Designing a minibinder against 6-carboxy-5,6,7,8-tetrahydropterin synthase

The target is 6-carboxy-5,6,7,8-tetrahydropterin synthase from Planctomycetota.

Target sequence: MRDFHIRIGGDGLGFHASHFIVWKNGACERLHGHGYRVSAEVHGPLDEDQCVFDFYVVRDALKKILADLDHRVLLPTKHPSVTVAERPGEVEVVHGDRRWVFPADDCLLLPIGNTTTELLAEYVGRRLRDALKSCGGTLPGLIRIEIGEGAGCSAVCELAE

Starting binder sequence: MAEIKNRDDAVEFVFSMGLDPDDYDVVSVEFSDDGSTVIIQLRRKDGSSTITAIKSDDDYYRR

Co-folded model of the target and the binder:
């Protein structure tokens, strides 16, 4: 039996965020922003109603995840040379001689090693899978997330269970 | 910035940007016909995910 999929994407699906990458050789980007384009696929066989998954459930779950990322400074909590310290009302970030302080509600701390498009795609995919698993129905099959930024650069993460 | 010309360059690039070599294997590296784009496929060692990174020489891997 062939697998089917639903696809959610389009010009209005994405988020805008600020970040910087710290490379393993110590090179550090200046803080900058991107508009990120996001699309998702949920794969699987047809259920009893001839559907892979409820389209609106998937779309709403994805939109909620992207809303958490939108208009945030994205910060990696698992980068070995970046210290991210939460304090009342603020987040302090240190790398080498560089220091940033942000209002706490401007930040989103992510359990990833760098805020690369690759790791953001994996993060969004894991969040989506978890959200769909909690819906109490057919478990999702393969989930595919694509995130693009700028011309020609993108990352695709495929999550299998 | 050094160009990504072969598999070894691609491996160095993806792991320099923070993907952990203890967690991922590089599965393939493919270059576009005009050399302007590289496609790098990775697989998480525990089998939970794959990542395809698509990089243009006009964009991020030159930063």
């Amino acid at each position: 039996m062939r697998d089917f999929h639903i696809r959610i994407g389009g010009d209005g699906l994405g988020f805008h965020a600020s970040h910087f990458i710290v490379w393993k050789n110590g090179a550090c980007e200046r803080l900058h922003g991107h508009g990120y384009r996001v699309s998702a696929e949920v794969h699987g066989p047809l259920d009893e109603d001839q559907c892979v998954f409820d389209f609106y459930v998937v779309r709403d779950a994805l939109k909620k995840i992207l809303a958490d990322l939108d208009h945030r400074v994205l910060l990696p909590t698992k980068h070995p040379s970046v210290t991210v310290a939460e304090r009342p009302g603020e987040v302090e970030v240190v790398h080498g001689d560089r220091r940033w302080v942000f209002p706490a509600d401007d930040c989103l701390l992510l359990p990833i090693g760098n805020t690369t498009t690759e790791l953001l795609a994996e993060y969004v995919g894991r969040r989506l899978r978890d959200a769909l698993k909690s819906c109490g129905g057919t478990l999702p099959g393969l989930i595919r997330i694509e995130i693009g930024e700028g011309a020609g650069c993108s990352a695709v993460c495929e999550l299998a269970e | 910035m050094a160009e990504i010309k072969n598999r070894d360059d691609a491996v160095e690039f993806v792991f320099s940007m923070g993907l952990d070599p203890d967690d991922y294997d590089v599965v393939s590296v493919e270059f576009s016909d005009d050399g302007s784009t590289v496609i790098i496929q990775l697989r998480r060692k525990d089998g939970s995910s794959t990542i395809t990174a698509i990089k243009s020489d006009d964009d991020y891997y030159r930063r």

All structures and effects described here come from calculation, and none from experiment.

Variant 1. What does M17Q, in the binder's first helix, do to the starting design?

Prediction: The swap is disfavored by the calculation. Binder Met17 rests against target Trp23, Thr116 and Glu118, and its backbone forms a hydrogen bond with target Asn114. With glutamine, the binder cannot be placed reliably. Glutamine has a similar reach but ends in a polar amide, probably a poorer neighbor for the tryptophan ring. The starting sequence remains the working design.

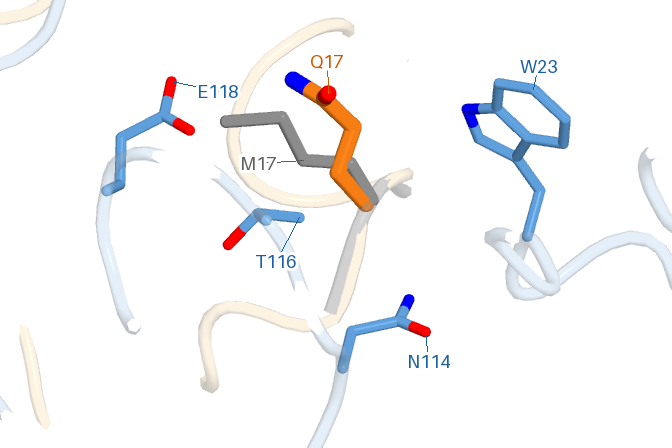
M17Q beside target Trp23, Asn114, Thr116 and Glu118, with the old side chain gray, the new one orange and target residues blue. Each close-up shows one of several predicted models, with close polar atoms joined by dashes; the discussion ignores those that don't recur across predictions.

Variant 2. How does the binder fare with S48R, in the loop before its third strand?

Prediction: Predicted affinity is far lower, and Ser48 stays. This serine shares a backbone hydrogen bond with target Ala160, whereas the arginine version yields no dependable model of the complex. Arginine could form the same backbone bond, so the trouble may be its bulk, or its positive charge near target Arg126.

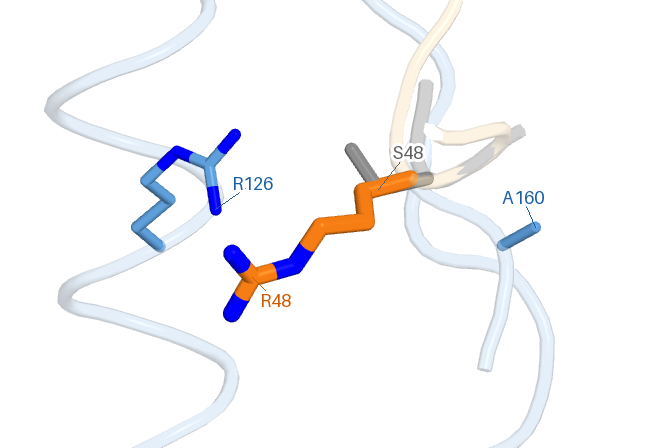
S48R with target Arg126 and Ala160.

Variant 3. What follows from T50I, in the binder's third strand?

Prediction: The swap is predicted to improve binding and joins the working design. Both threonine and isoleucine pair with target Glu158 through a backbone hydrogen bond, and binder Ser49 loses its packing against target Leu159. These contacts do not explain the gain. Isoleucine does keep the branched shape that suits a strand, while replacing a hydroxyl with hydrocarbon.

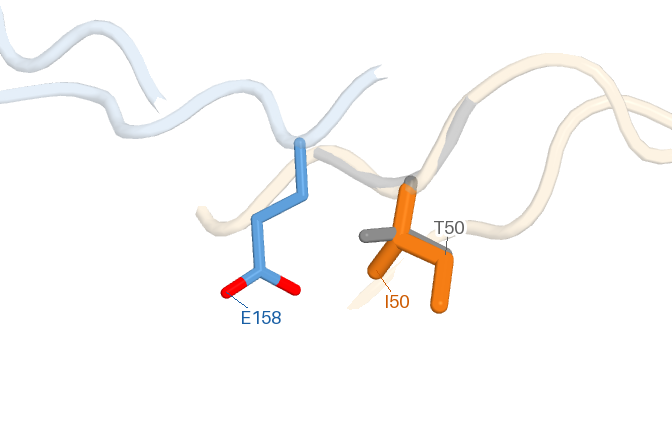
T50I next to target Glu158.

Variant 4. What happens when S16F puts an aromatic ring on the binder's first helix?

Prediction: Predicted affinity is lower, so the swap is left behind. Binder Ser16 makes a backbone hydrogen bond with target Lys24. Phe16 lacks that bond and lies against target Trp23 and Asn25, while binder Ser56 loses contact with target Gly152. The new packing apparently does not pay for accommodating so large a ring.

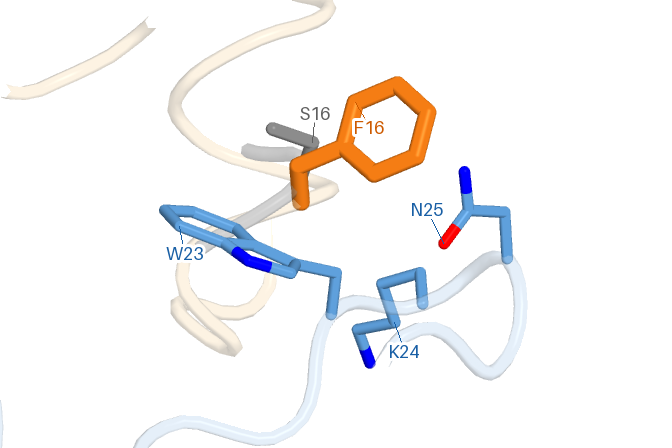
S16F near target Trp23, Lys24 and Asn25.

Variant 5. How do F15I, in the first helix, and I51M, in the third strand, act together?

Prediction: The calculation strongly disfavors the pair, and neither is kept. Binder Phe15 only grazes target Lys24, while binder Ile51 sits against target Glu118 and Cys157. After the swaps, the binding arrangement is uncertain. Flexible methionine may brace the strand less well, or the lost ring may matter to the binder's fold, but the two effects cannot be separated.

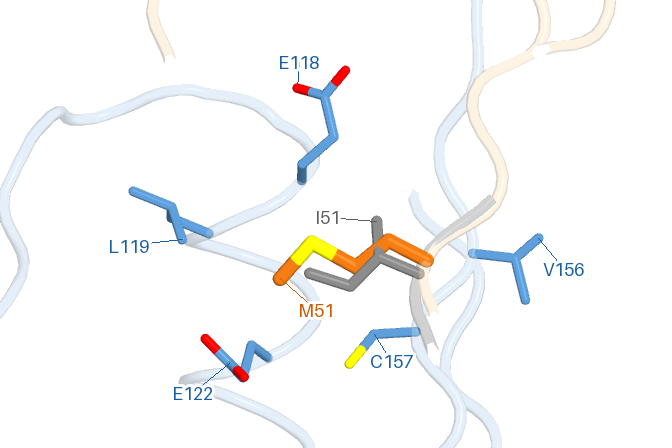
I51M among target Glu118, Leu119, Glu122, Val156 and Cys157.

Variant 6. What is the effect of V14I with M17I, both in the first helix?

Prediction: Predicted affinity is about unchanged, and the working design stays as it is. Binder Val14 has no persistent contact with the target, and Ile14 just brushes target Glu118. Binder Ile17 retains methionine's packing with target Trp23 and Thr116 and its backbone bond to Asn114, but gives up Glu118. A medium-sized nonpolar side chain seems able to do most of methionine's job.

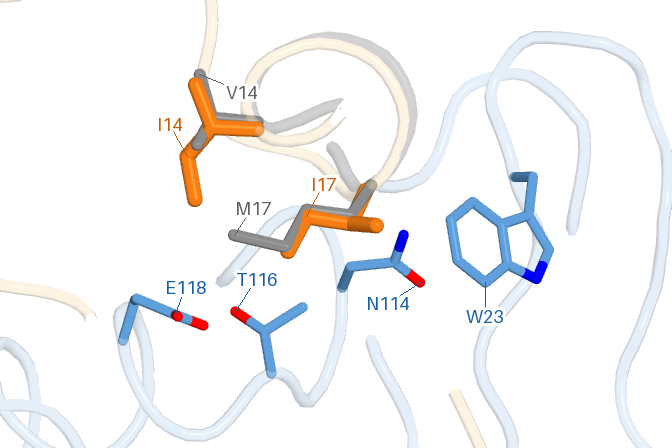
M17I and V14I with target Trp23, Asn114, Thr116 and Glu118.

Variant 7. What comes of exchanging one positive side chain for another with K55R, in the third strand?

Prediction: Here the swap is predicted to impair binding, and it is not adopted. Lysine and arginine each form a salt bridge, a pairing of opposite charges, with target Glu118. Arginine spreads its charge over a broader, flatter group, but the contacts offer no explanation for the decline.

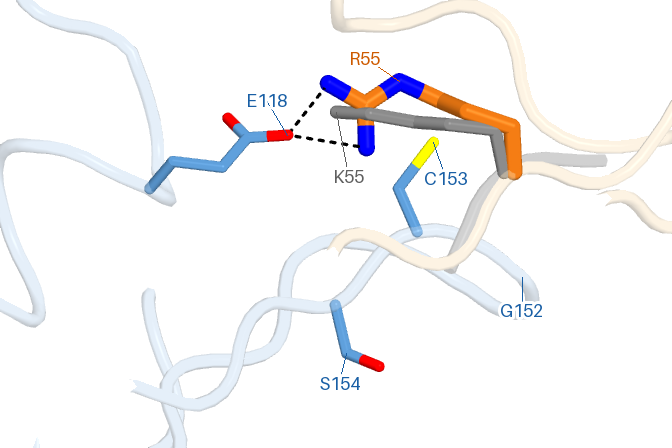
K55R with target Glu118, Gly152, Cys153 and Ser154.

Variant 8. How does the design respond to F15V, in the first helix, plus R63N, at the end of the chain?

Prediction: The combination is disfavored by the calculation and is dropped. Beforehand, binder Phe15 lightly touches target Lys24 and binder Arg63 leans on target Glu29. Afterward, no trustworthy placement emerges. Removing a positive charge near a glutamate could contribute, as could shrinking the helix residue, but neither swap is tested alone.

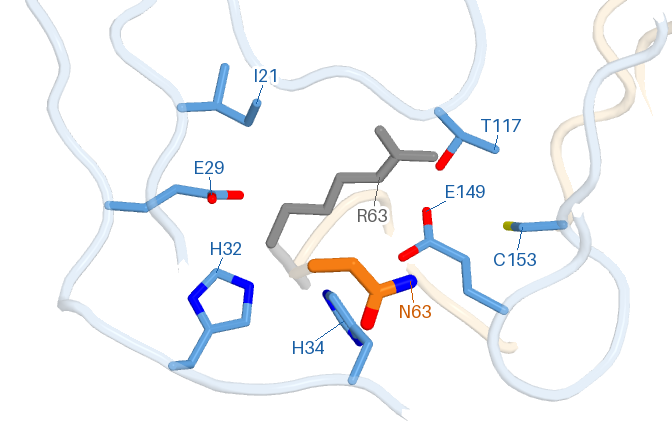
R63N with target residues including Ile21, Glu29, His32 and His34.

Variant 9. What does I54T do in the binder's third strand?

Prediction: Predicted affinity is lower, and Ile54 is retained. The backbone hydrogen bond with target Ser154 survives, but binder Met17 loses its packing against target Glu118. Threonine is smaller and more polar than isoleucine, and the distant change suggests that it may alter how the binder sits.

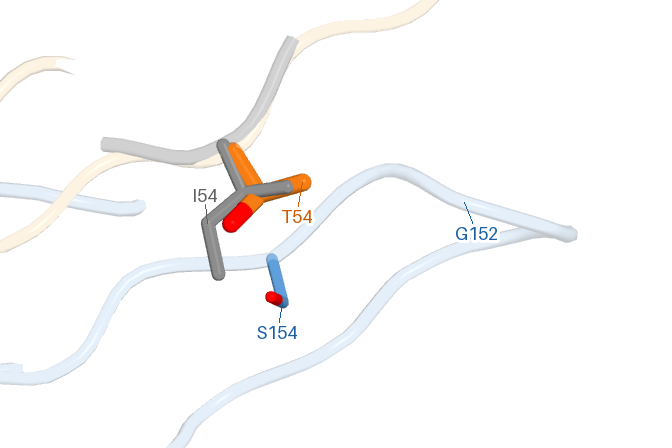
I54T beside target Gly152 and Ser154.

Variant 10. What about S49K, near the start of the same strand?

Prediction: This swap is predicted to impair binding severely and is discarded. Binder Ser49 forms a hydrogen bond with target Glu122. Lysine might look like a natural partner for that acid, yet it leaves the complex without a credible geometry. A plausible reading is that this spot has too little room for a long side chain, even one of complementary charge.

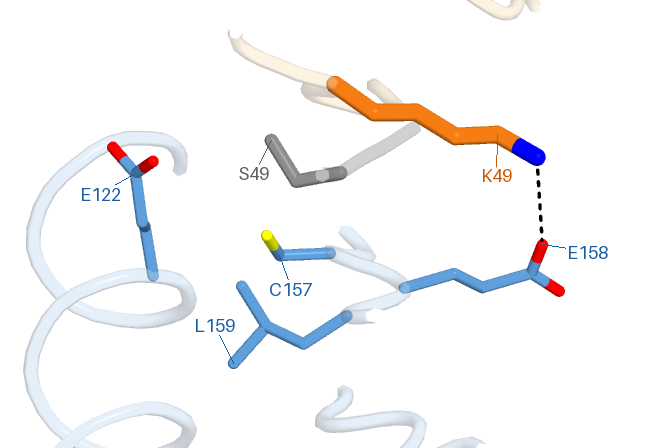
S49K with target Glu122, Cys157, Glu158 and Leu159.

Variant 11. How does M17F, in the first helix, compare with the working design?

Prediction: It is strongly disfavored by the calculation, so Met17 stays. Methionine's packing with target Trp23, Thr116 and Glu118 and its backbone bond to Asn114 give way to a complex that cannot be modelled with confidence. Since isoleucine is tolerated and glutamine is not, the site appears to want a nonpolar group, but a rigid ring is probably too wide.

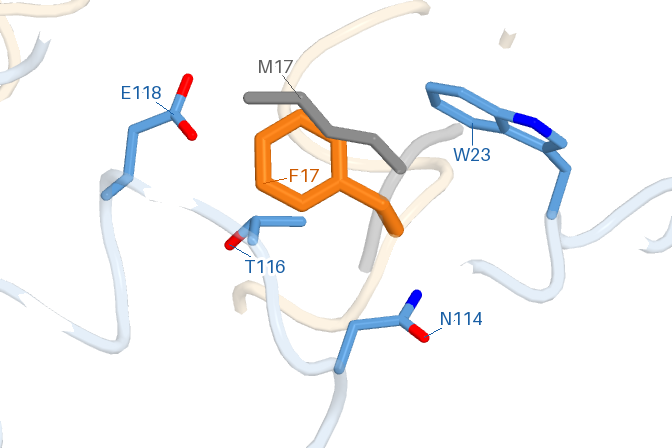
M17F among target Trp23, Asn114, Thr116 and Glu118.

Variant 12. What results from the neighboring helix swaps S16F and M17N?

Prediction: Together they lower predicted affinity, and neither is carried forward. Binder Phe16 contacts target Trp23 and Asn25, this time preserving the backbone bond with Lys24. Binder Asn17 trades all of methionine's contacts for a hydrogen bond to target Trp23, and binder Phe13 comes away from that ring. Lost nonpolar packing may contribute, although S16F is also disfavored on its own.

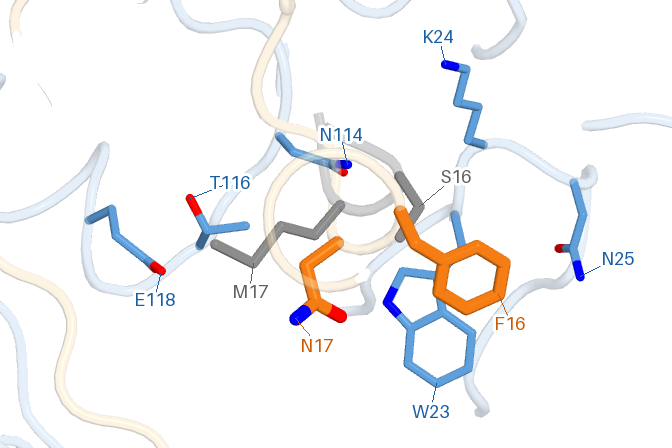
M17N and S16F with target Trp23, Lys24, Asn25, Asn114, Thr116 and Glu118.

Variant 13. What do S49A and T52Y, both in the third strand, do in combination?

Prediction: The pair is favored by the calculation, and both enter the working design. Binder Ala49 gives up serine's hydrogen bond to target Glu122 and only skims that residue, Arg126, Cys157, Glu158 and Leu159. Binder Tyr52 keeps threonine's backbone bond with target Val156 and adds packing against Val156 and Glu158. A broad ring lying across the paired strands is a plausible source of the gain, but neither swap can be credited alone.

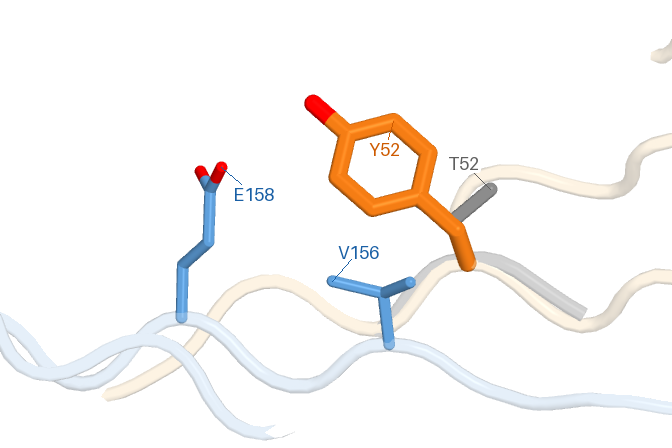
T52Y beside target Val156 and Glu158.

Variant 14. How do F13M, in the first helix, and S48A, in the loop before the third strand, affect the design?

Prediction: Predicted affinity is much lower, and both are set aside. Binder Phe13 lies against target Trp23, and binder Ser48 now has a hydrogen bond to target Arg126 as well as its backbone bond with Ala160. The variant has no well-defined bound position. Loss of the aromatic contact, the serine hydroxyl or both could be responsible.

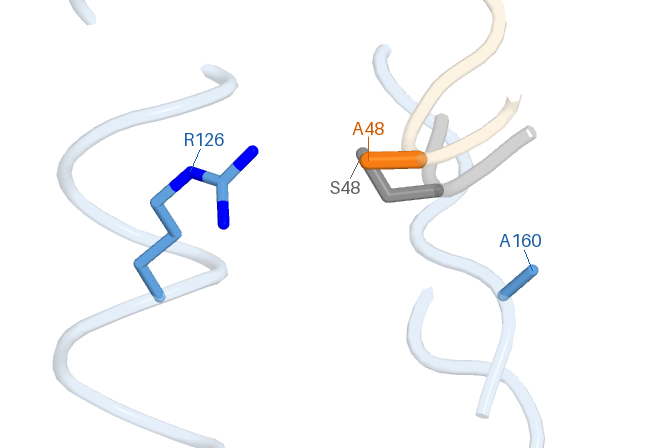
S48A near target Arg126 and Ala160.

Variant 15. What is the consequence of L19Q, in the loop after the first helix?

Prediction: The calculation disfavors it, and Leu19 remains. Glutamine still touches target Leu119 as leucine does, but binder Met17 no longer packs against target Glu118. A polar amide is probably a poorer match for the target's oily leucine, even where contact persists.

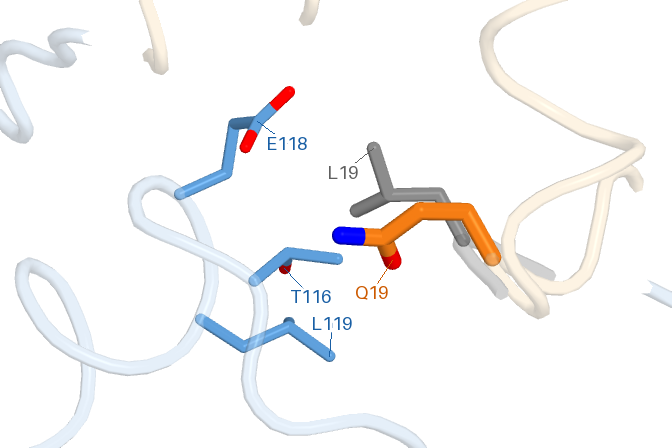
L19Q with target Thr116, Glu118 and Leu119.

Variant 16. What happens with A49V, in the third strand?

Prediction: Predicted affinity falls sharply, so Ala49 is kept. Alanine makes only glancing contact with target Glu122, Arg126, Cys157, Glu158 and Leu159, and with valine the binder's placement becomes unreliable. Light contacts need not mean a cavity waiting to be filled. Taken with the lysine result, this suggests room for only a very small residue.

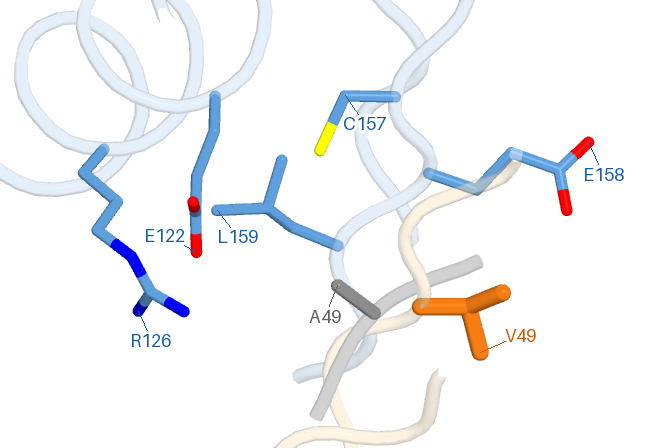
A49V among target Glu122, Arg126, Cys157, Glu158 and Leu159.

Variant 17. What does K55R do in a third strand that now carries Ala49 and Tyr52?

Prediction: Predicted affinity is higher, and Arg55 becomes part of the working design. It maintains the salt bridge with target Glu118, adds packing against Cys153 and forms a hydrogen bond to the backbone of Ser154. Binder Ser56 also gains a backbone bond with target Gly152. The same swap is disfavored in variant 7, so the intervening changes may position the strand to let arginine reach these partners.

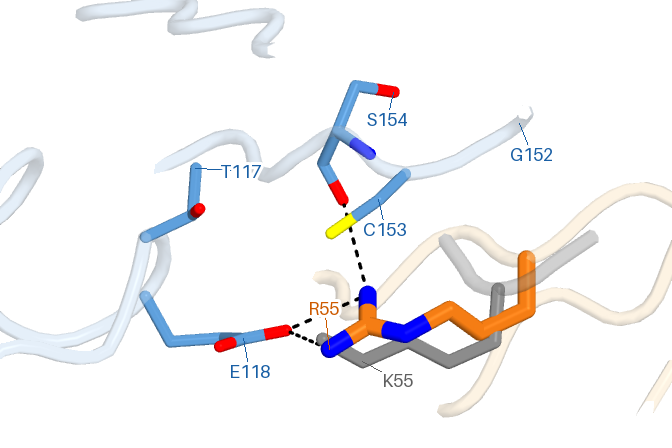
K55R with target Thr117, Glu118, Gly152, Cys153 and Ser154.

Variant 18. How does I54T fare with binder Arg55 beside it?

Prediction: It is predicted to impair binding greatly, and Ile54 stays. Threonine again preserves the backbone bond with target Ser154, but binder Arg55 loses its own hydrogen bond to that residue's backbone. In both settings this swap costs a contact elsewhere, which suggests that isoleucine helps hold other parts of the interface in place.

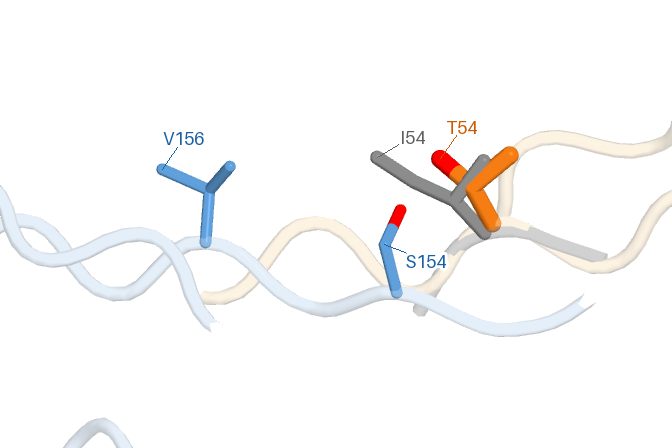
I54T next to target Ser154 and Val156.

Variant 19. What does the first-helix swap M17I do by itself?

Prediction: The calculation has no clear preference, and Met17 is retained. Isoleucine keeps the packing with target Trp23 and Thr116 and the backbone bond to Asn114. It loses contact with target Glu118, but binder Leu19 gains one there, perhaps making up the difference.

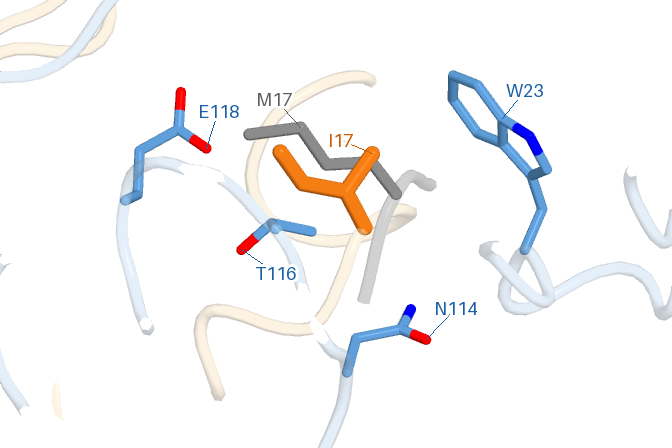
M17I beside target Trp23, Asn114, Thr116 and Glu118.

The best design overall is variant 17, which carries S49A, T50I, T52Y and K55R. Its predicted affinity is far higher than that of the starting design, and its interface is modelled with confidence.

Final binder sequence: MAEIKNRDDAVEFVFSMGLDPDDYDVVSVEFSDDGSTVIIQLRRKDGSAIIYAIRSDDDYYRR

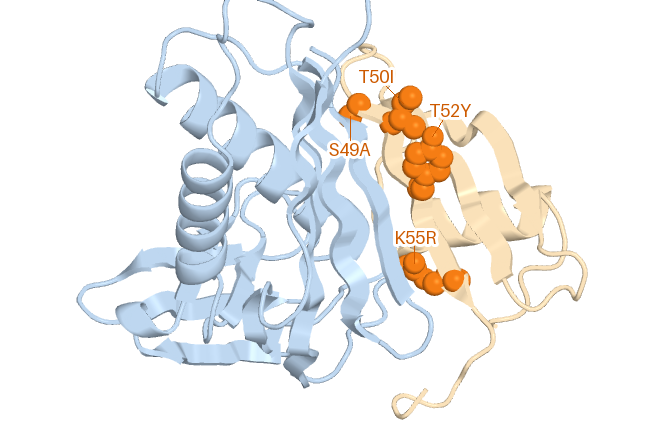
The whole final complex, with the target pale blue, the binder pale orange and side chains that differ from the start as orange spheres.

Against this target, the predictions favor a binder strand that pairs with the target's stretch from Gly152 to Ala160, through backbone hydrogen bonds from binder positions 48, 50, 52, 54 and 56. Side chains matter even there. Isoleucine is preferred to threonine at 50 and 54, and Ser48 offers a hydrogen bond to target Arg126. Tyr52, covering target Val156 and Glu158, is favored together with a tiny Ala49. Binder Ile51 and Ala53 supply packing against target Glu118.

The favored design also meets the target's acids with complementary groups: binder Arg44 and Tyr24 engage Glu122, and binder Arg55 engages Glu118, though arginine is preferred to lysine only once Ala49 and Tyr52 are present. On the binder's helix, Phe13 and a medium-sized nonpolar residue at 17, methionine or isoleucine, lie against target Trp23, while Ser16 bonds to the backbone of target Lys24.

The predictions argue against anything larger than serine or alanine at binder position 49, arginine at 48, phenylalanine at 16 or 17, and polar replacements at 17, 19 or 54. Binder Phe13, Phe15, Ile51 and Arg63 are changed only in disfavored pairs, so keeping them is prudent, although their separate contributions remain unknown.